# Fitting a nanobody to a bacterial response regulator

Target sequence: MDKKAAVLVVEDEWPIAEMIAHILRRLGYEVLGEAPSVRVAMDMIDGGPDLALLDIQLGRETSYPVADELARRGIPFAFVTSYSRQDLPERFARCLLLSKPFGERALQGLLNELQQARLTGSAGA

Starting nanobody: EVQLVESGGGLVEAGGSLRLSCVASGLTFSDYSMAWFRQVPGQEREFVSHIQSGGGRTYYADSVKGRFTISRDNAKNAMYLQMNELKPDDTAVYYCAAAYGIIYRVYRPEEYDFWGQGTQVTVSS

This is the structural model for those sequences.
Amino acid sequence: MDKKAAVLVVEDEWPIAEMIAHILRRLGYEVLGEAPSVRVAMDMIDGGPDLALLDIQLGRETSYPVADELARRGIPFAFVTSYSRQDLPERFARCLLLSKPFGERALQGLLNELQQARLTGSAGA
Amino acid sequence: EVQLVESGGGLVEAGGSLRLSCVASGLTFSDYSMAWFRQVPGQEREFVSHIQSGGGRTYYADSVKGRFTISRDNAKNAMYLQMNELKPDDTAVYYCAAAYGIIYRVYRPEEYDFWGQGTQVTVSS
Repeated sequence: MDKKAAVLVVEDEWPIAEMIAHILRRLGYEVLGEAPSVRVAMDMIDGGPDLALLDIQLGRETSYPVADELARRGIPFAFVTSYSRQDLPERFARCLLLSKPFGERALQGLLNELQQARLTGSAGA
Repeated sequence: EVQLVESGGGLVEAGGSLRLSCVASGLTFSDYSMAWFRQVPGQEREFVSHIQSGGGRTYYADSVKGRFTISRDNAKNAMYLQMNELKPDDTAVYYCAAAYGIIYRVYRPEEYDFWGQGTQVTVSS
């Protein structure tokens, strides 16, 4: 069957990253990569993900630089995090956010919304 | 004080073209996602097009897709709407709108923080 989209997973806790990747594959998505840090995530963005899922706290750093680069490239993304919406920088206050802990149904709903945003919008020139 | 000023409206024959401009002041333009809405008297504002603050990802209502092109020039604090193959159904007051950061529910007027006064576009048959 055709894959829905290639997804970059940015998460430093490997059991959570593996769980998300497993759910993504079951839902028909391709997992482009699992990045535990900003540096690795930035390298993987060059691989051309269609979508991204970002935890905010990555050890001692946040994923906000990754979110900024994804926005610059026009790649839709959502936060999957224990942070609340009130903790987000204002520039991300209206971004899609899924709170940890979550079930597969919630992640599927988030992915459906992201995929719709990708399919109905066009990347900038 | 934030101001959005639309221009470029007018009367045009069906099949013709117009280019709308929206010039913004009082904000850091590159931080804002921008949109065009239109309104016919007695109806709610209708989404036309959106261009995100980062990456320039664009969205269009189905009724204008392929005919209208949104663009922005951050150096000039300006957003544009090139309207080709105009139809009488495109007759409306066109409004510029701005929202801080990235949004995905682009079609919803309540997501936008600032609005212009509007410019009339009239398409004769």

The target is a response regulator from Plastoroseomonas hellenica, possibly just one domain of it. The nanobody's CDR2 loop meets the target around A71–P76 and its C-terminal stretch from A117 onward, while CDR3 lies along target E90–L96 and reaches E113. Numbering is sequential along each chain, with no antibody scheme.

Every structure and outcome here is a computed prediction, and none comes from an assay. Each candidate makes replacements in the reference, the best nanobody so far, and is compared with it.

## CDR3 and the target's P76–L96 surface

Q: Is the candidate with A99Y and Y104K predicted to bind less or more avidly than the reference?

A: Less avidly. It has no reliable pose. Binder Y104 rests on target P76 and L96 and hydrogen-bonds to the backbone of F77. Lysine may suit that greasy patch poorly, or tyrosine may crowd position 99, where alanine just grazes target R94.

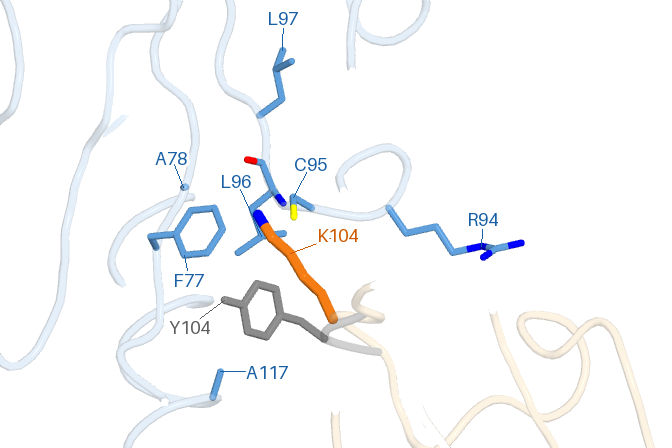
Y104K (old side chain gray, new orange) is overlaid on the earlier pose near target F77, C95 and L96 (blue). Throughout, dashed lines are the polar contacts of just the one model drawn; the text counts only contacts that most of the models share.

Q: Up, down or flat: how do Y104F and D113W affect predicted binding?

A: Down. Again the placement is uncertain. Phenylalanine keeps the ring but lacks a hydroxyl to offer target F77, and tryptophan cannot reproduce binder D113's salt bridge to target R94. Either could matter.

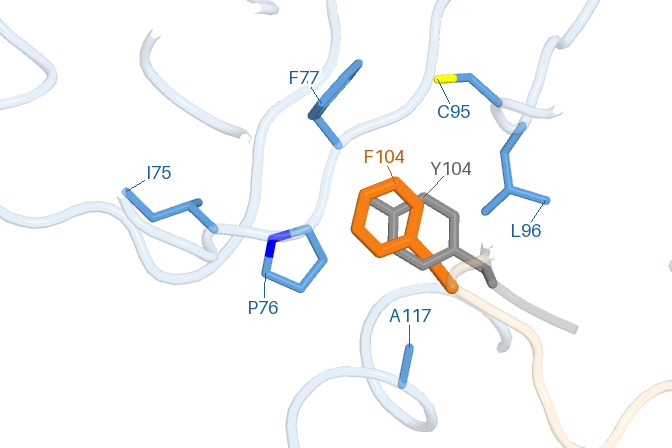
Y104F is shown with target P76, F77 and L96.

## The two ends of the site: target G74 and R94

Q: Is the modelled interaction likely to be reinforced by G56R and R57I?

A: No, likely undermined. No dependable pose emerges. Binder R57 hydrogen-bonds to the backbone of target G74 and G121, which isoleucine's side chain cannot do. Moving the arginine one position along does not appear to substitute.

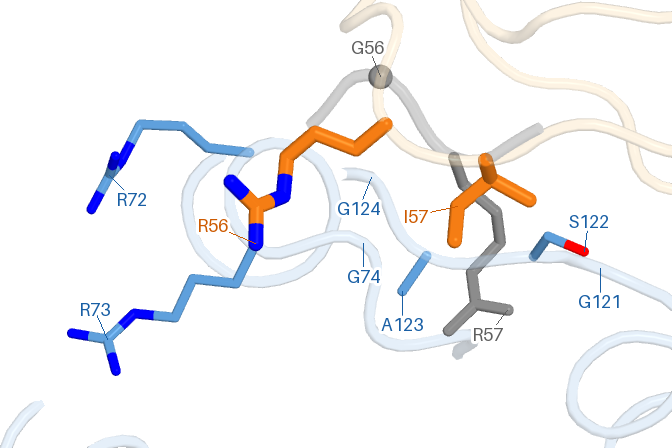
G56R and R57I are shown with target G74, G121 and S122.

Q: Weaker or stronger in the prediction: the binder with G55S and E111Q?

A: Stronger. This becomes the reference, though the contacts do not explain why. Binder position 55 trades backbone hydrogen bonds with target A71 and R72 for a light touch, and R57 leaves target P76. Position 111 swaps its salt bridge to target R94 for a backbone hydrogen bond.

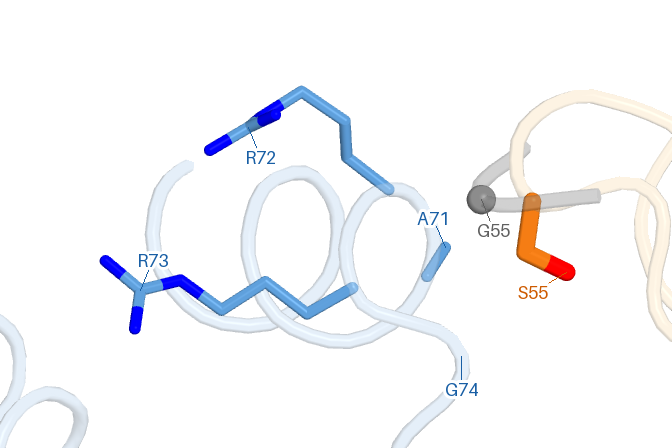
G55S is shown with target A71 through G74.

## Around the target's A71 and E90–R94 stretch

Q: With S55G and I102P, should we expect less or more avid binding?

A: Much less avid. The model cannot settle on a pose. This candidate undoes the serine and puts a rigid proline where binder I102 leans on target A71, so either loop could be responsible.

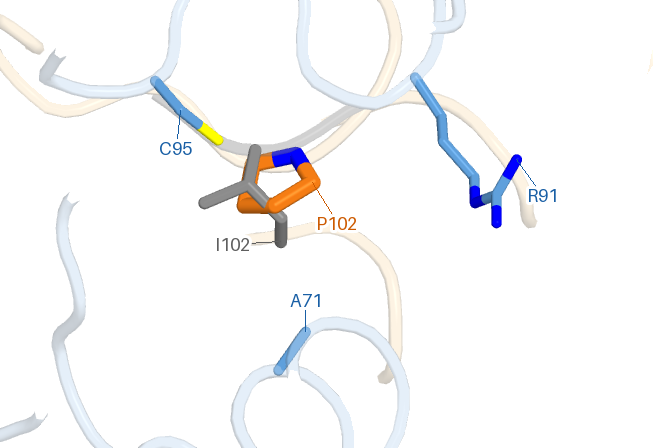
I102P is overlaid on the earlier pose beside target A71, R91 and C95.

Q: Does Y100N send predicted binding up, send it down or leave it flat?

A: Up. The replacement is carried forward. Tyrosine lies against target E90 and R91, whereas asparagine keeps the E90 contact and adds a backbone hydrogen bond to target R94. A smaller polar residue may sit more comfortably on this charged stretch, even though binder D113 now comes near the like-charged E90.

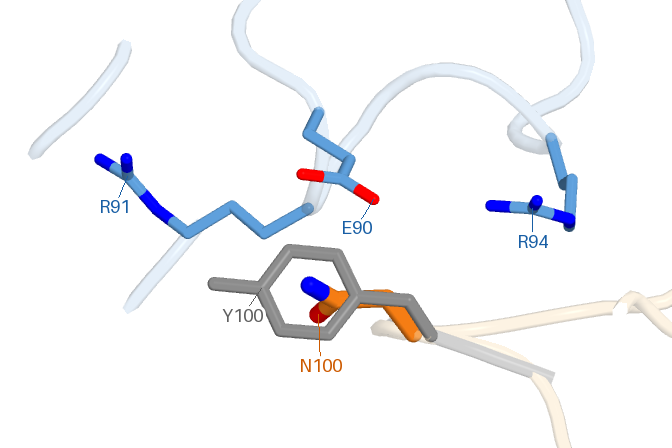
Y100N is shown with target E90, R91 and R94.

Q: Are T58V and G101R expected to reinforce the interaction?

A: No, they likely undermine it badly. There is no trustworthy pose. Binder G101 brushes target R91, so arginine may bring both crowding and repulsion. Valine also removes the hydroxyl of binder T58, whose backbone pairs with target S122.

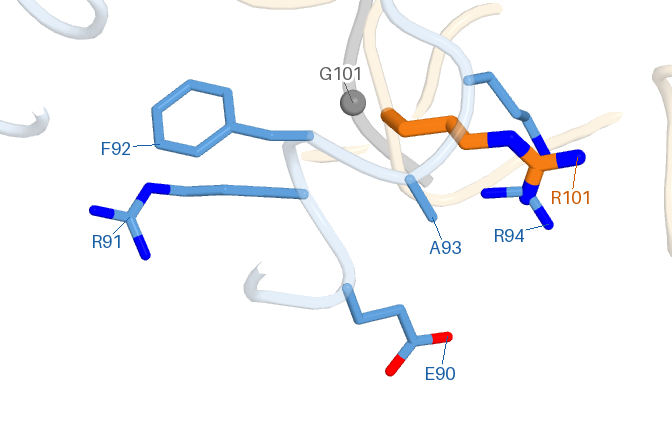
G101R is overlaid on the earlier pose near target E90, R91 and R94.

Q: Is the binder with I102P alone predicted to be weaker or stronger?

A: Weaker. Proline still contacts target A71, but binder Y104 loses its hydrogen bond to the backbone of target F77. Proline restricts backbone angles, so it plausibly shifts the neighbouring part of CDR3.

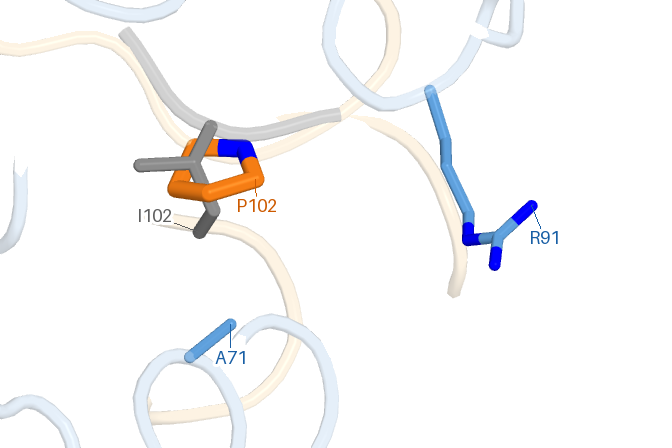
I102P is shown with target A71 and R91.

## CDR2 and the target's C-terminal stretch

Q: Do R57Y and Y59H make modelled binding less or more avid?

A: Far less avid. No convincing pose is found. In the current reference, binder R57 hydrogen-bonds to the backbone of target R118 and G121. Binder Y59 bonds to the backbone of target A117 and covers A117, T120 and G121. The new rings may lack the geometry to reach these groups.

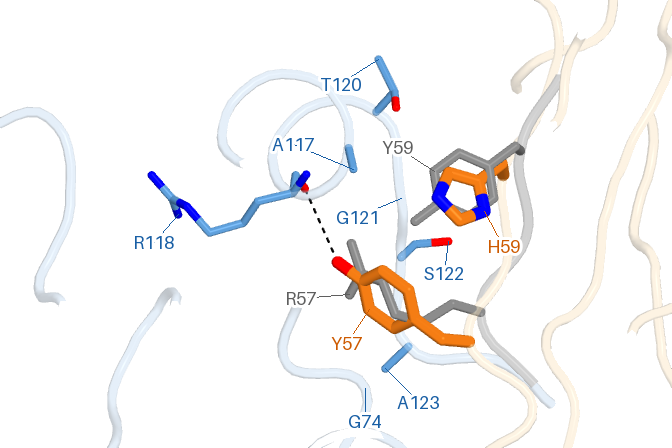
R57Y and Y59H are shown with target A117, R118, T120 and G121.

Q: Up, down or flat for predicted binding with T58S?

A: Flat, more or less. The reference stays. Serine keeps the backbone-to-backbone hydrogen bond with target S122, suggesting that threonine's methyl group adds little.

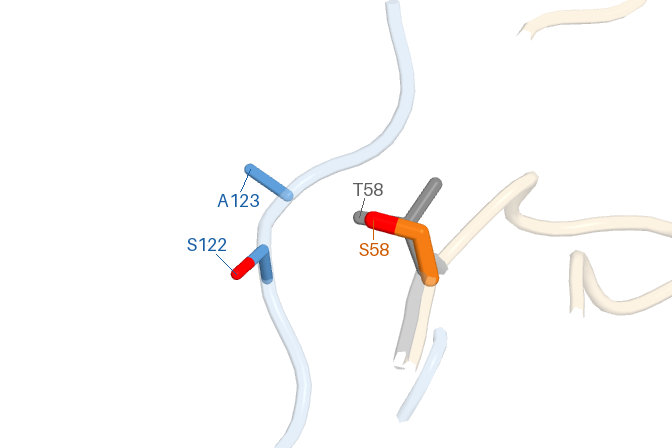
T58S is shown with target S122 and A123.

Q: Are S55Q and Y59F likely to reinforce the modelled interaction?

A: No, it is likely much undermined. The pose becomes uncertain. Phenylalanine lacks the hydroxyl that binder Y59 can offer target A117, while glutamine lengthens a side chain that only skims target A71–G74. Their effects cannot be separated.

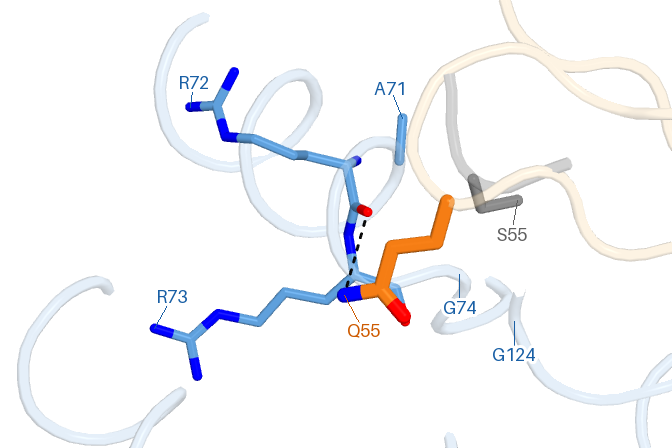
S55Q is shown with target A71 through G74 and G124.

Q: Weaker or stronger, as computed: the binder with G56A and R57H?

A: Much weaker. It cannot be placed with confidence. Histidine may be too short to bridge target G74 and G121 as arginine does. Alanine also reduces backbone freedom at binder position 56, beside target S122–G124.

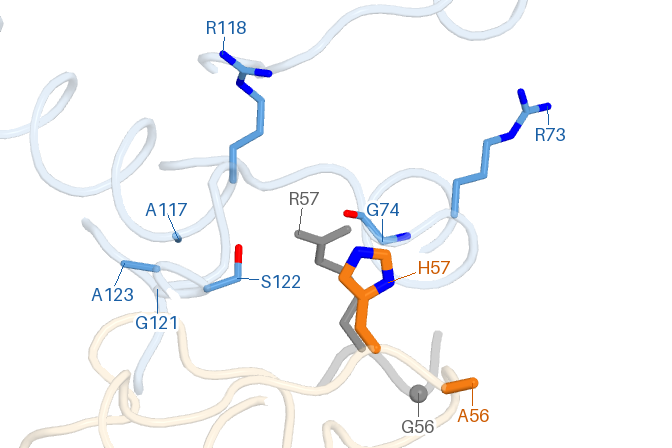
G56A and R57H are shown with target G74, R118, G121 and S122.

Q: Is the candidate with R57Q and T58H expected to bind less or more avidly?

A: Less avidly. Binder Q57 hydrogen-bonds to the backbone of target G74 but gives up arginine's bonds to R118 and G121, and binder Y104 loses contact with target A117. Binder H58 keeps the backbone bond to target S122 and packs against S122 and G124, apparently without making up the loss.

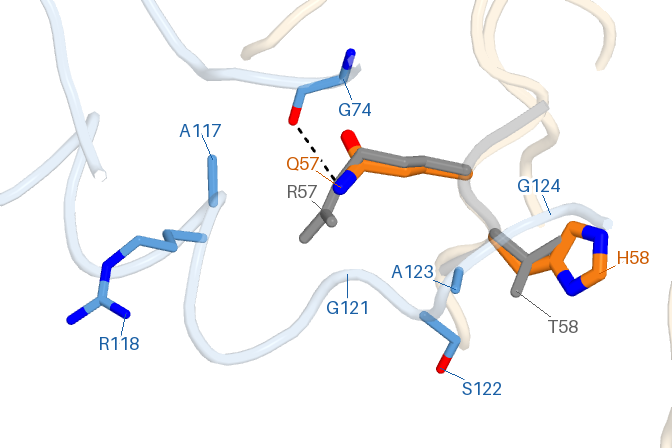
R57Q and T58H are shown with target G74, R118, G121, S122 and G124.

Q: Which way do T58S and Y59Q move predicted binding: up, down or flat?

A: Sharply down. T58S changes little alone, which points to Y59Q. Glutamine hydrogen-bonds to target T120 but loses tyrosine's packing and its bond to A117, and binder R57 loses its bond to target G121. A new contact between binder Y104 and target C95 does not compensate. The ring seems to brace this part of CDR2.

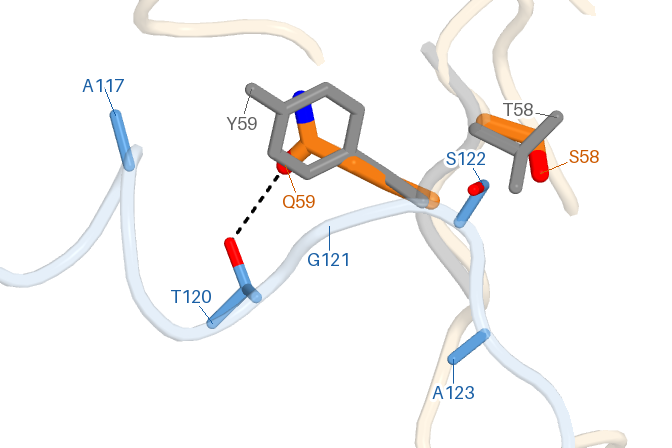
T58S and Y59Q are shown with target A117, T120, G121 and S122.

## The neighbours of target R94 and A71–G74

Q: Is A99E predicted to reinforce the interaction?

A: No, it likely undermines it severely. Binder A99 now packs against target R94, so an acid looks like a natural partner, yet no reliable pose results. The spot may be too tight for a longer side chain, which would also fit the candidate containing A99Y.

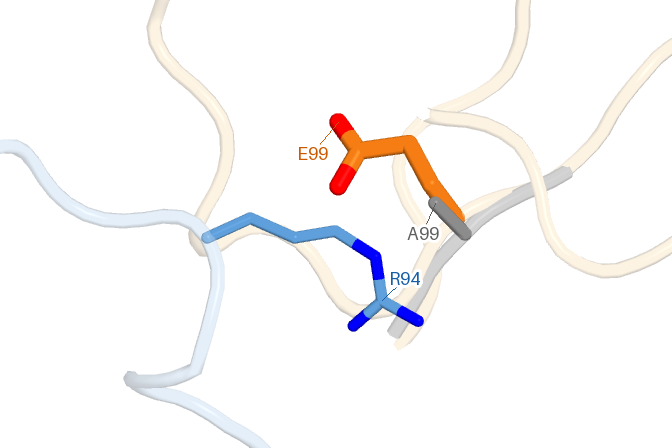
A99E is overlaid on the earlier pose beside target R94.

Q: Should the binder with G54A and S55N be weaker or stronger in the model?

A: Stronger. This is the new reference. Binder G54 has no lasting target contact, but alanine's methyl group settles against target A71. Where serine only skims the surface, binder N55 hydrogen-bonds to the backbone of A71 and packs on target G74. Either or both could account for the gain.

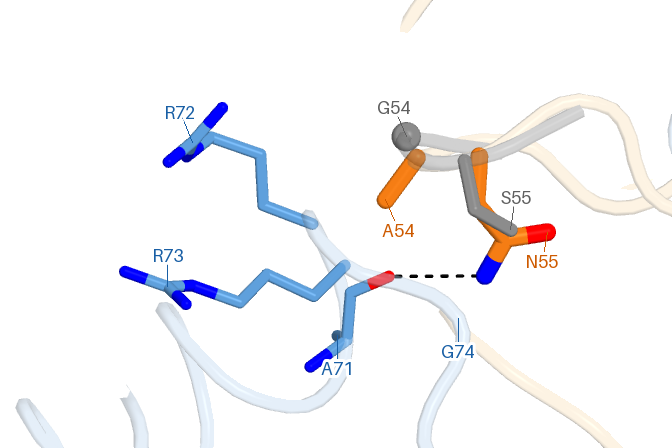
G54A and S55N are shown with target A71 through G74.

Q: Less or more avid: what is the prediction for N55L with D113T?

A: Far less avid. The pose is unresolved. Leucine resembles asparagine in size, but its side chain cannot hydrogen-bond to target A71. Threonine removes binder D113's possible repulsion from target E90, but also its salt bridge to R94.

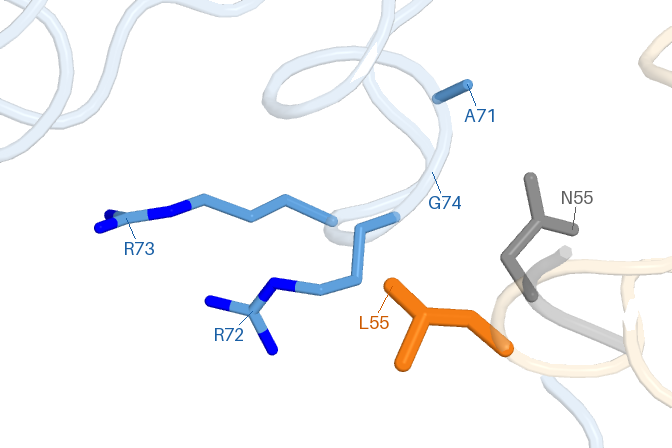
N55L is shown with target A71 through G74.

Q: With R57G and D113G, is computed binding up, down or flat?

A: Far down. No credible placement is found. The glycines remove both the side chain that reaches target G74, R118 and G121 and the acid that pairs with target R94. They may also loosen both loops.

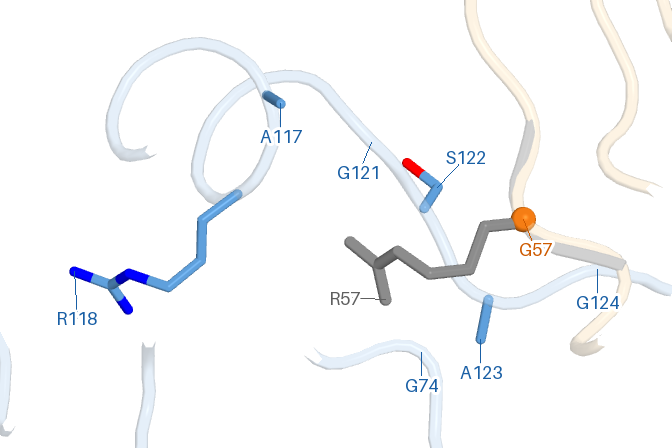
R57G is overlaid on the earlier pose near target G74, R118 and G121.

## The whole interface

The best design overall carries G54A, G55N, Y100N and E111Q. It is predicted to bind far better than the starting nanobody, with moderate confidence in the modelled interface.

Final nanobody: EVQLVESGGGLVEAGGSLRLSCVASGLTFSDYSMAWFRQVPGQEREFVSHIQSANGRTYYADSVKGRFTISRDNAKNAMYLQMNELKPDDTAVYYCAAANGIIYRVYRPEQYDFWGQGTQVTVSS

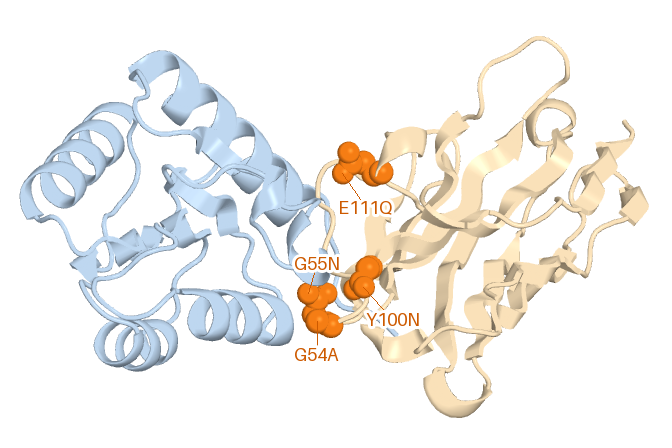
The final complex shows the target in pale blue, the binder in pale orange and the changed side chains as orange spheres.

In CDR2, the predictions favor side chains that meet exposed target backbone: arginine at binder position 57 for R118 and G121, tyrosine at 59 for A117, and a small A54 with an amide at 55 for A71. Position 58 pairs with target S122 through its backbone and accepts threonine or serine.

In CDR3, they favor nonpolar contacts from binder I102 to target A71, from I103 to R94, and from Y104 to P76, L96 and A117. The smaller, polar N100 suits target E90 and R91, and position 111 can be neutral. Binder R105 keeps a salt bridge to target E113, as does binder D113 to target R94.

The clearest things to avoid are glutamate at binder position 99, proline at 102 and glutamine at 59. Every candidate that replaces binder G56, R57, G101, Y104 or D113 also has weaker predicted binding, though each carries a second replacement, so the case for keeping those residues is less direct.